The target is a DUF2442 domain-containing protein from Selenomonas ruminantium.

Target sequence: MSELIPSVVQAVSGEDYIVYAYLNDGTIRRKDMAPIVLGALPGSVFAKLADKNIFYNTLTVMNETVAWDINGDRNPRKCIDIDPYSVYEWEIVKDPLENEK

Starting nanobody, numbered sequentially: QVQLVESGGGLVQPGGSLRLSCAASGFTSTPDLMGWYRQAPGKQRELVARFFSNGYTFYADSVKGRFTISGDNAKNTVYLQMNSLKPEDTAVYYCNALVQDRGVPPRLYAYWGQGTQVTVSS

The predicted pose of the binder on its target:
């Protein structure tokens, strides 16, 4: 039997294209989205996130994962979201609260 | 200026209860999360509980079932109800908050209170 993966409960951005995801198992995951966002081919959903205003201002949690609510309507079928299994594989880091002393 | 002020600490017997409060002032928006850490003499600081802006909560295993974090996002205040206290809960309890400035570039700001002493002793 496979275990259910933890869900994302909060997402915040760091500098540039860094995302921190807080999972309901208490872990915090970090991803540098720059390769994905800046390397995205035209027509890829991630290409829209190269605009830093969109990247920072629409970042949220939808579908129990890291998402960007780019239309501002909280429609789970219209957001850009990340496969929860991918988020679970992101690097586990210390709480940024502890790094901002 | 942003400040976090803890209150509610004190001396209590094992099995007793305390309620900690953390009042945040100077915030213009709801923090992305607030919470509590604690540090006992000679030990490393440890997470106790998190209260996220969407209402979700998280607890360290050592306090699950005994402690309850709650919050009032309109007041930027969090509370920690501590029941069934044990001598092992003796520590300085620190309130904290993480605030995301969504400018370009964004920046995460971490705020910590000065701490409040909780002592559980017979």
């Amino acid at each position: 039997m496979s275990e259910l993966i933890p869900s994302v409960v909060q997402a915040v951005s760091g500098e540039d294209y860094i995302v921190y995801a807080y999972l309901n198992d208490g872990t915090i995951r970090r991803k540098d989205m720059a390769p994905i966002v800046l390397g995205a081919l035209p027509g890829s959903v991630f290409a829209k996130l190269a605009d830093k205003n969109i990247f920072y201002n629409t970042l949220t949690v939808m579908n129990e994962t890291v998402a960007w609510d780019i239309n501002g309507d909280r429609n789970p079928r219209k957001c850009i979201d990340i496969d929860p299994y991918s988020v679970y594989e992101w690097e586990i880091v210390k709480d940024p609260l502890e790094n901002e002393k | 200026q942003v400040q976090l002020v803890e209150s509610g600490g004190g001396l209590v017997q094992p099995g007793g209860s305390l309620r900690l409060s953390c009042a945040a002032s100077g915030f213009t928006s709801t923090p992305d999360l607030m919470g509590w850490y604690r540090q006992a003499p000679g030990k490393q600081r440890e997470l106790v509980a998190r209260f996220f802006s969407n209402g979700y909560t998280f607890y360290a295993d050592s306090v699950k079932g005994r402690f309850t974090i709650s919050g009032d996002n309109a007041k930027n205040t969090v509370y920690l109800q501590m029941n069934s206290l044990k001598p092992e809960d003796t520590a300085v309890y620190y309130c904290n908050a993480l605030v995301q400035d969504r400018g370009v570039p964004p920046r995460l700001y971490a705020y910590w209170g000065q701490g409040t002493q909780v002592t559980v002793s017979s």

All structures and outcomes here are model predictions, not experimental results.

The first variant combines D32P in CDR1 with Q100N in CDR3. Both original residues rest against target Val12; the binder's Asp32 also hydrogen-bonds through its backbone to target Gln10, and its Gln100 bonds to target Ser13. This variant is predicted to bind more strongly than the start, and becomes the running best, on which further mutations are made. The hydrogen bonds survive, Asn100 leaves target Val12, and Pro32 adds packing against target Gln10. Proline may steady its loop, though either mutation could be responsible.

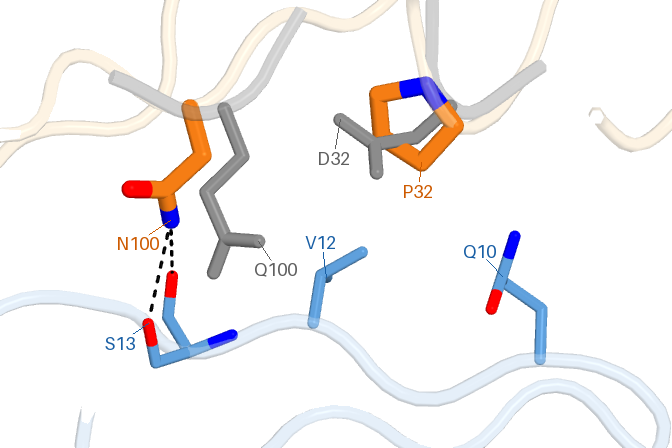
D32P and Q100N beside target Gln10, Val12 and Ser13, with old side chains gray, new ones orange and target residues blue. Throughout, dashed lines are the polar contacts of just the one model drawn; a bond that most other predictions lack is treated as absent in the text.

R102W and A110V alter CDR3, where Arg102 hydrogen-bonds to target Asn57 and Ala110 touches target Leu97. The complex is predicted to form far less readily, so both are dropped. Trp102 lies against target Tyr56 and Val110 still meets Leu97, but the hydrogen bond and some packing elsewhere disappear. The added bulk may fit poorly.

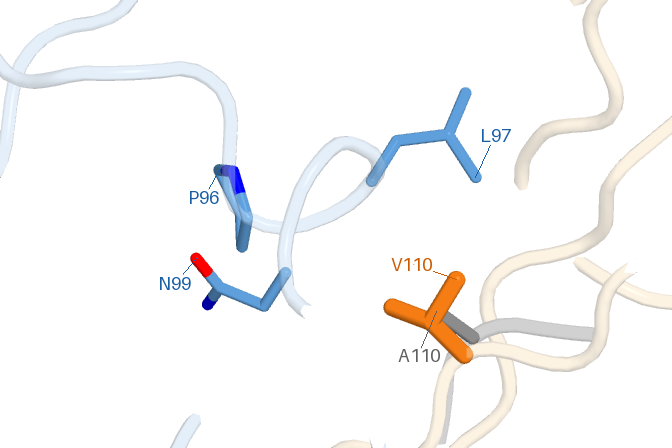
A110V beside target Pro96, Leu97 and Asn99.

R107K and L108V change a CDR3 arginine paired with target Glu15 and a leucine nestled among target Val12, Ser13, Tyr20 and Pro96. Due to these mutations, the modelled interaction is undermined. Lys107 finds no lasting partner and Val108 only grazes the surface, suggesting that similar chemistry cannot compensate for shorter reach here.

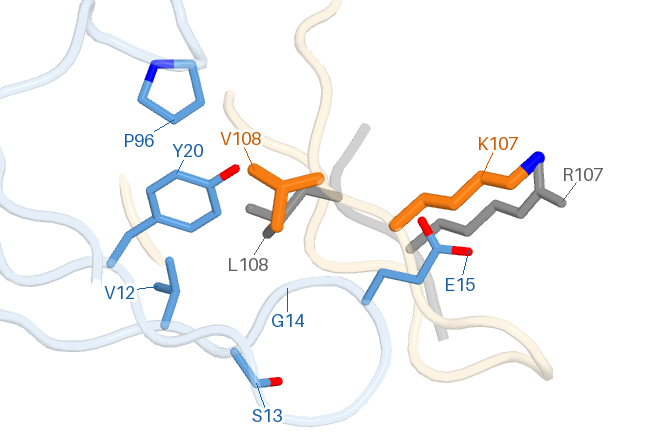
R107K and L108V near target Val12, Glu15, Tyr20 and Pro96.

L33V and P106L replace a CDR1 leucine touching target Tyr22 and Leu97 and a CDR3 proline touching target Tyr56. Carrying both, the binder is predicted to bind less well than the running best. Val33 trades target Leu97 for Gln10, while Leu106 makes no stable contact. Lost hydrophobic packing at either site could explain this.

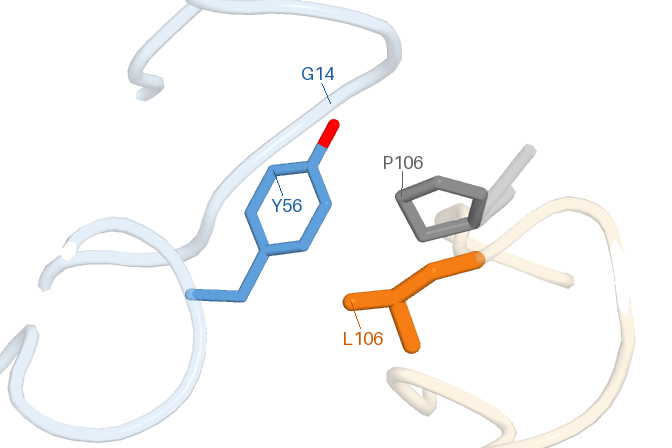
P106L beside target Gly14 and Tyr56.

L98N changes a CDR3 leucine seated against target Tyr22, Pro96 and Leu97. The variant is expected to bind far more weakly than the running best. No reliable binding arrangement emerges, probably because a polar amide is costly to bury among these hydrophobic side chains.

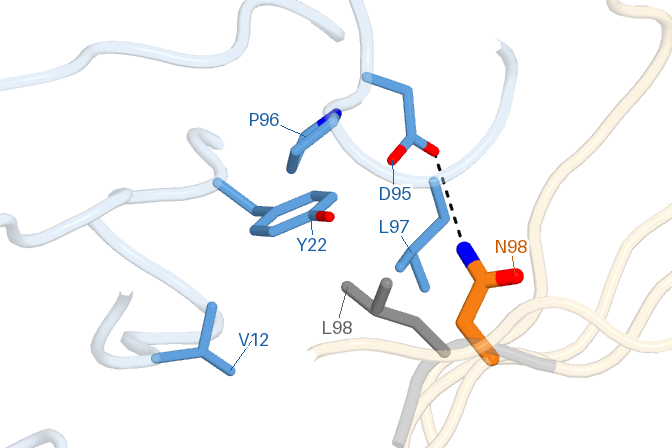
L98N near target Tyr22, Pro96 and Leu97.

P106N revisits the proline lying against target Tyr56. Upon this mutation, the modelled complex forms more readily, giving a new running best. Asn106 hydrogen-bonds to the target's Ser13 side chain and Ser13 and Gly14 backbone while still touching Tyr56. Nearby, binder Val104 gains contact with target Lys52 and Tyr56. The amide seems to anchor the loop to the target strand, which proline's ring cannot do.

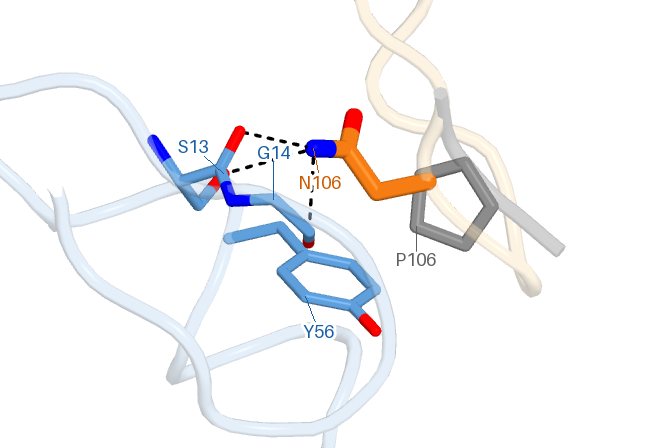
P106N beside target Ser13, Gly14 and Tyr56.

L33S comes with R50P in CDR2. Leu33 contacts target Tyr22 and Leu97, while Arg50 touches target Tyr22, bonds to the Gly26 backbone and forms a salt bridge with Asp95. With this pair, the predicted interaction is severely undermined, and the binder's placement becomes uncertain. Both side chains' contacts are presumably forfeited, and proline may also distort the binder's strand.

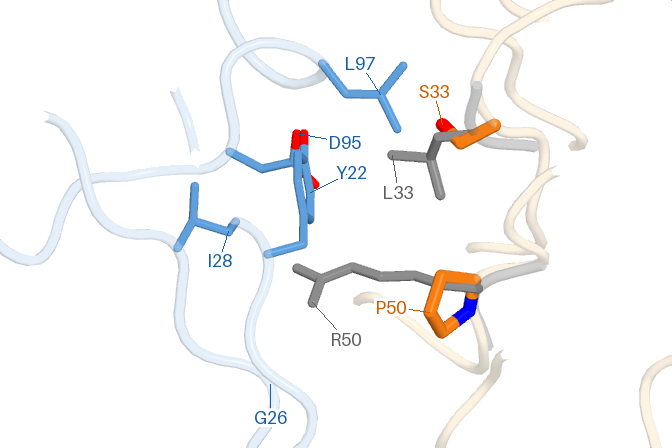
L33S and R50P overlaid on the earlier pose, near target Tyr22, Gly26, Asp95 and Leu97.

N106P and A110G replace the asparagine bonded to target Ser13 and Gly14 and the alanine touching target Leu97. Carrying them, the binder is greatly impaired in predicted binding. Pro106 retains only target Tyr56, Gly110 loses its contact, and the binder shifts. Either loss could loosen CDR3.

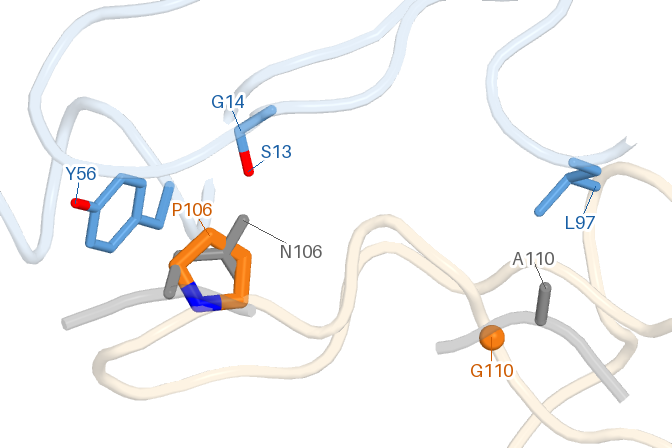
N106P and A110G near target Ser13, Gly14, Tyr56 and Leu97.

F58H alters a CDR2 ring covering target Asp25 and Gly26. The variant is expected to show much weaker binding than the running best. His58 keeps only Gly26, and contacts rearrange along the target's Asp95 to Glu98 stretch. A smaller, more polar ring apparently supports this part of the interface less well.

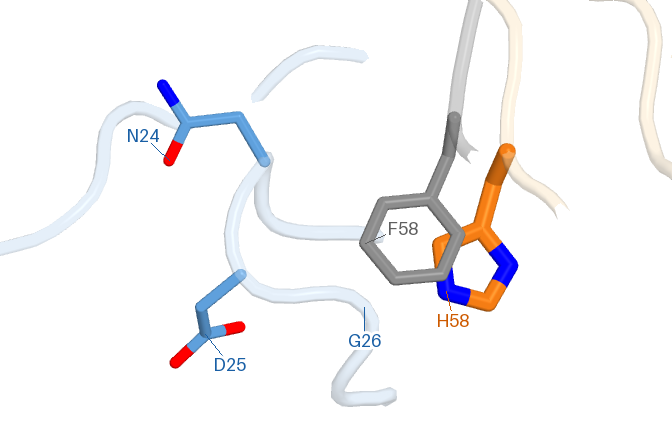
F58H beside target Asn24, Asp25 and Gly26.

N54I replaces a CDR2 asparagine that hydrogen-bonds to the backbone of target Val9. Upon this mutation, the complex is predicted to form less readily. Ile54 touches Val9, but its hydrocarbon side chain cannot supply the hydrogen bond, which is the likely cost.

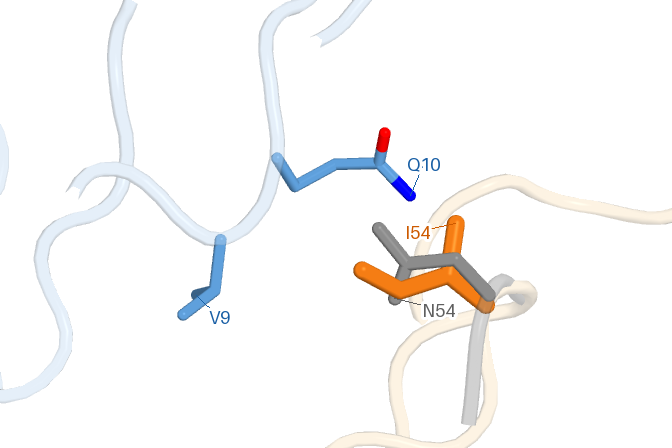
N54I beside target Val9 and Gln10.

Y56A and N96V change the binder's own Tyr56, in CDR2 against target Val9, and its Asn96, in CDR3 against target Leu97. The computed interaction is essentially undisturbed, and the running best stays. Both replacements keep those partners, which may explain the tolerance, although binder Trp112 loses its packing against Leu97.

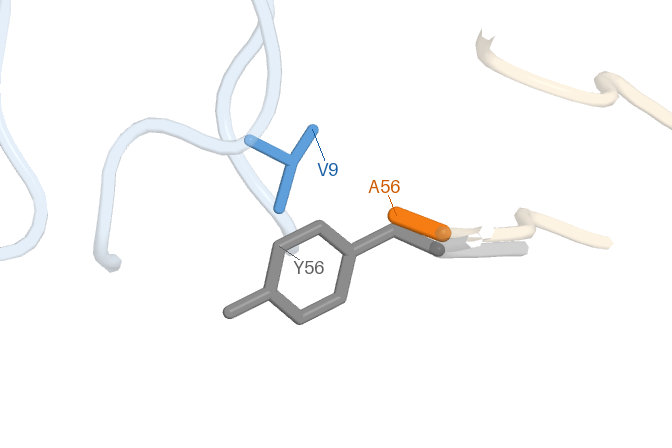
Y56A beside target Val9.

L98M and N100Y alter a leucine touching target Pro96 and Leu97 and an asparagine bonded to the backbone of target Ser13. Carrying both, the binder is predicted to bind far less well, and cannot be placed with confidence. Flexible methionine may fit less snugly, or tyrosine may crowd the target strand.

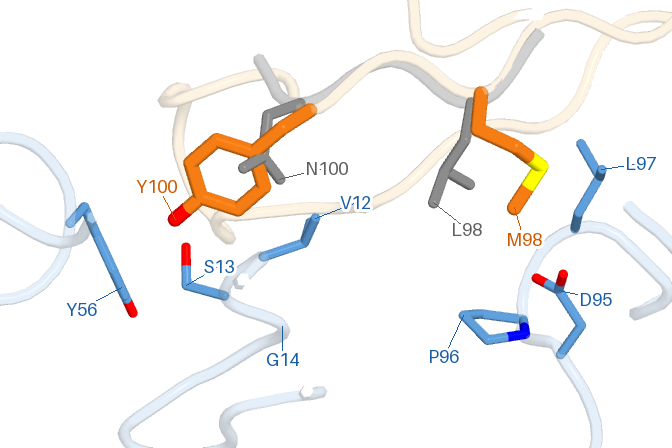
L98M and N100Y overlaid on the earlier pose, near target Ser13, Pro96 and Leu97.

F52E replaces a CDR2 phenylalanine set against target Val9, Gln10 and Tyr22. The variant is expected to bind much more weakly than the running best. It has no dependable pose, plausibly because glutamate removes aromatic packing and brings a charge into a largely nonpolar site.

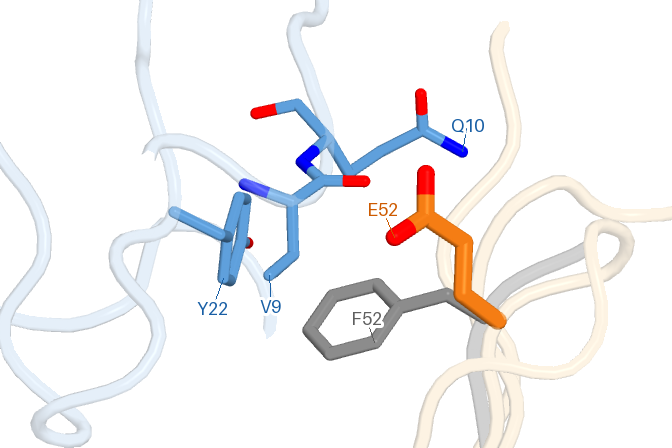
F52E overlaid on the earlier pose, near target Val9, Gln10 and Tyr22.

R50K and G103S change the arginine engaging target Tyr22, Gly26 and Asp95 and a CDR3 glycine that skims target Tyr56. Upon these mutations, the modelled complex forms more readily, and both join the running best. Lys50 keeps only the Asp95 salt bridge, while Ser103 remains peripheral. Elsewhere, binder Tyr37 and Asn96 gain contacts with target Leu97 as Trp112 releases it, and binder Leu98 reaches target Val12. The local contacts do not explain the gain, though this resettling might.

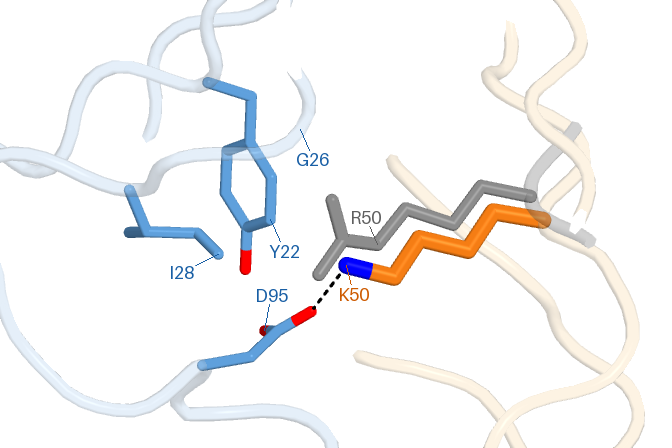
R50K near target Tyr22, Gly26, Ile28 and Asp95.

Y56F and L108H come next. Binder Tyr56 touches target Val9 and Asn24 and bonds to the latter's backbone; binder Leu108 sits among target Val12, Tyr20 and Pro96. Due to the pair, the predicted interaction is badly undermined. Phe56 keeps the packing without the bond, His108 disengages, and the binder moves. Since alanine at 56 is tolerated in an earlier pair, the polar histidine is the likelier cause, though it is not tested alone.

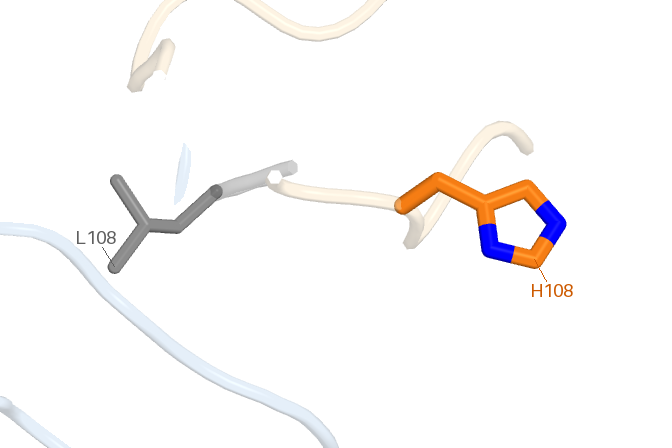
L108H, with the old binder overlaid on the new pose and no target residues drawn.

Y109F removes the hydroxyl from a CDR3 tyrosine with no persistent target contact. Carrying it, the binder is about unchanged in predicted binding, and the mutation is not kept. Phe109 likewise has no steady partner, so the hydroxyl probably matters little.

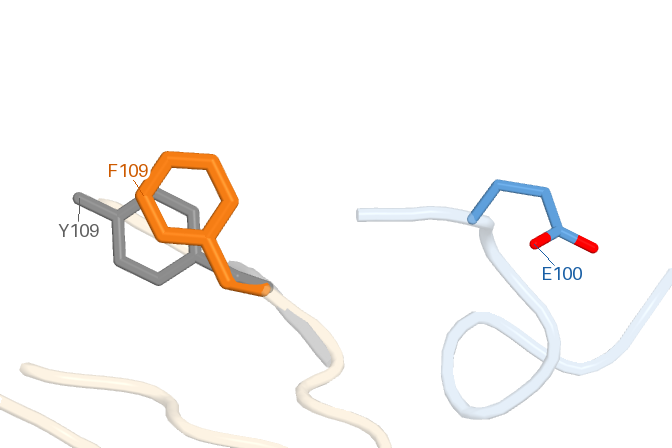
Y109F near target Glu100.

L33Y and N54Y replace the leucine against target Tyr22 and Leu97 and the asparagine bonded to target Val9. The variant is expected to show far weaker binding. Tyr33 adds a hydrogen bond to target Asp95, and Tyr54 leaves Val9 for target Gln10, Thr60 and Val61. However, the binder shifts, losing its Asn96 bond to target Leu97 and its Leu98 contact with target Val12. The larger rings may gain contacts at the expense of overall fit.

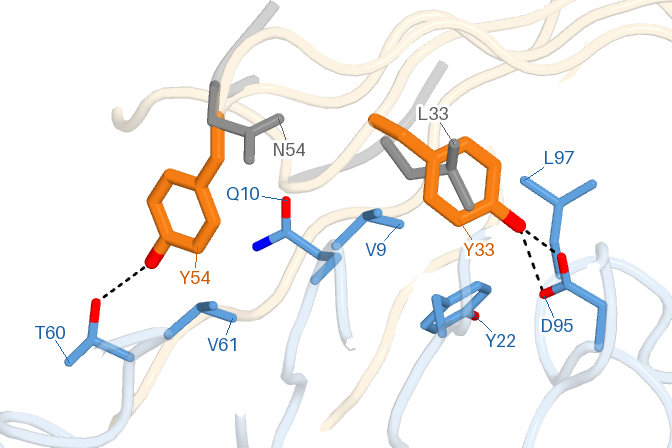
L33Y and N54Y near target Val9, Tyr22, Thr60 and Asp95.

N106P, now alone, replaces the asparagine bonded to target Ser13 and Gly14. Upon this reversion, the complex is predicted to form far less readily, with no trustworthy pose. This supports the idea that the amide's hydrogen bonds anchor CDR3.

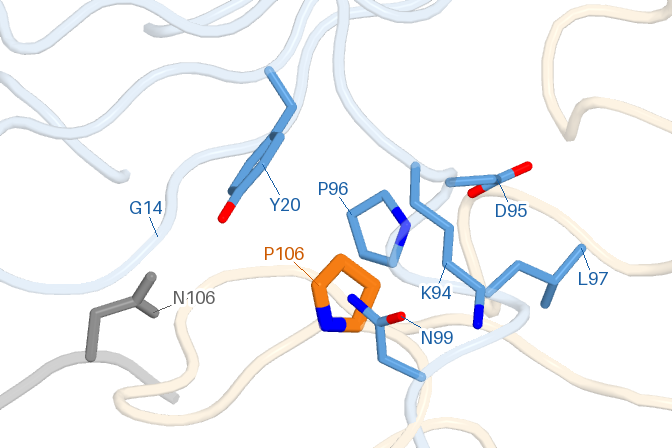
N106P overlaid on the earlier pose, with target Gly14, Tyr20 and Pro96 among the residues drawn.

The overall best carries D32P, R50K, Q100N, G103S and P106N. Its interface is confidently modelled, and it is predicted to bind far better than the start.

Final sequence: QVQLVESGGGLVQPGGSLRLSCAASGFTSTPPLMGWYRQAPGKQRELVAKFFSNGYTFYADSVKGRFTISGDNAKNTVYLQMNSLKPEDTAVYYCNALVNDRSVPNRLYAYWGQGTQVTVSS

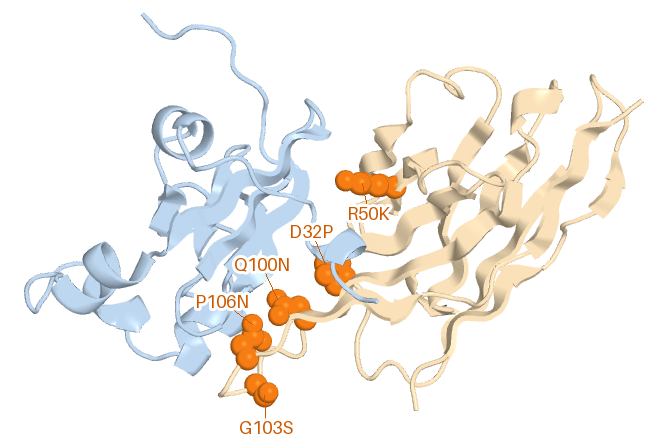
The final complex, with the target pale blue, the binder pale orange and mutated side chains as orange spheres.

Against this target, the predictions favor leucines at binder positions 33, 98 and 108 to cover the hydrophobic surface of target Val12, Tyr20, Tyr22, Pro96 and Leu97, alongside phenylalanines at binder positions 52 and 58. They also favor asparagines at 54, 100 and especially 106 to hydrogen-bond to the target's strand backbone, and a positive side chain at 50 facing target Asp95. The binder's Pro32, Lys50, Asn100 and Ser103 are supported only as members of pairs, while positions 56, 96 and 109 appear more tolerant. The predictions disfavor polar or shortened side chains at the hydrophobic positions, proline or leucine at 106, and bulky rings in place of the hydrogen-bonding residues.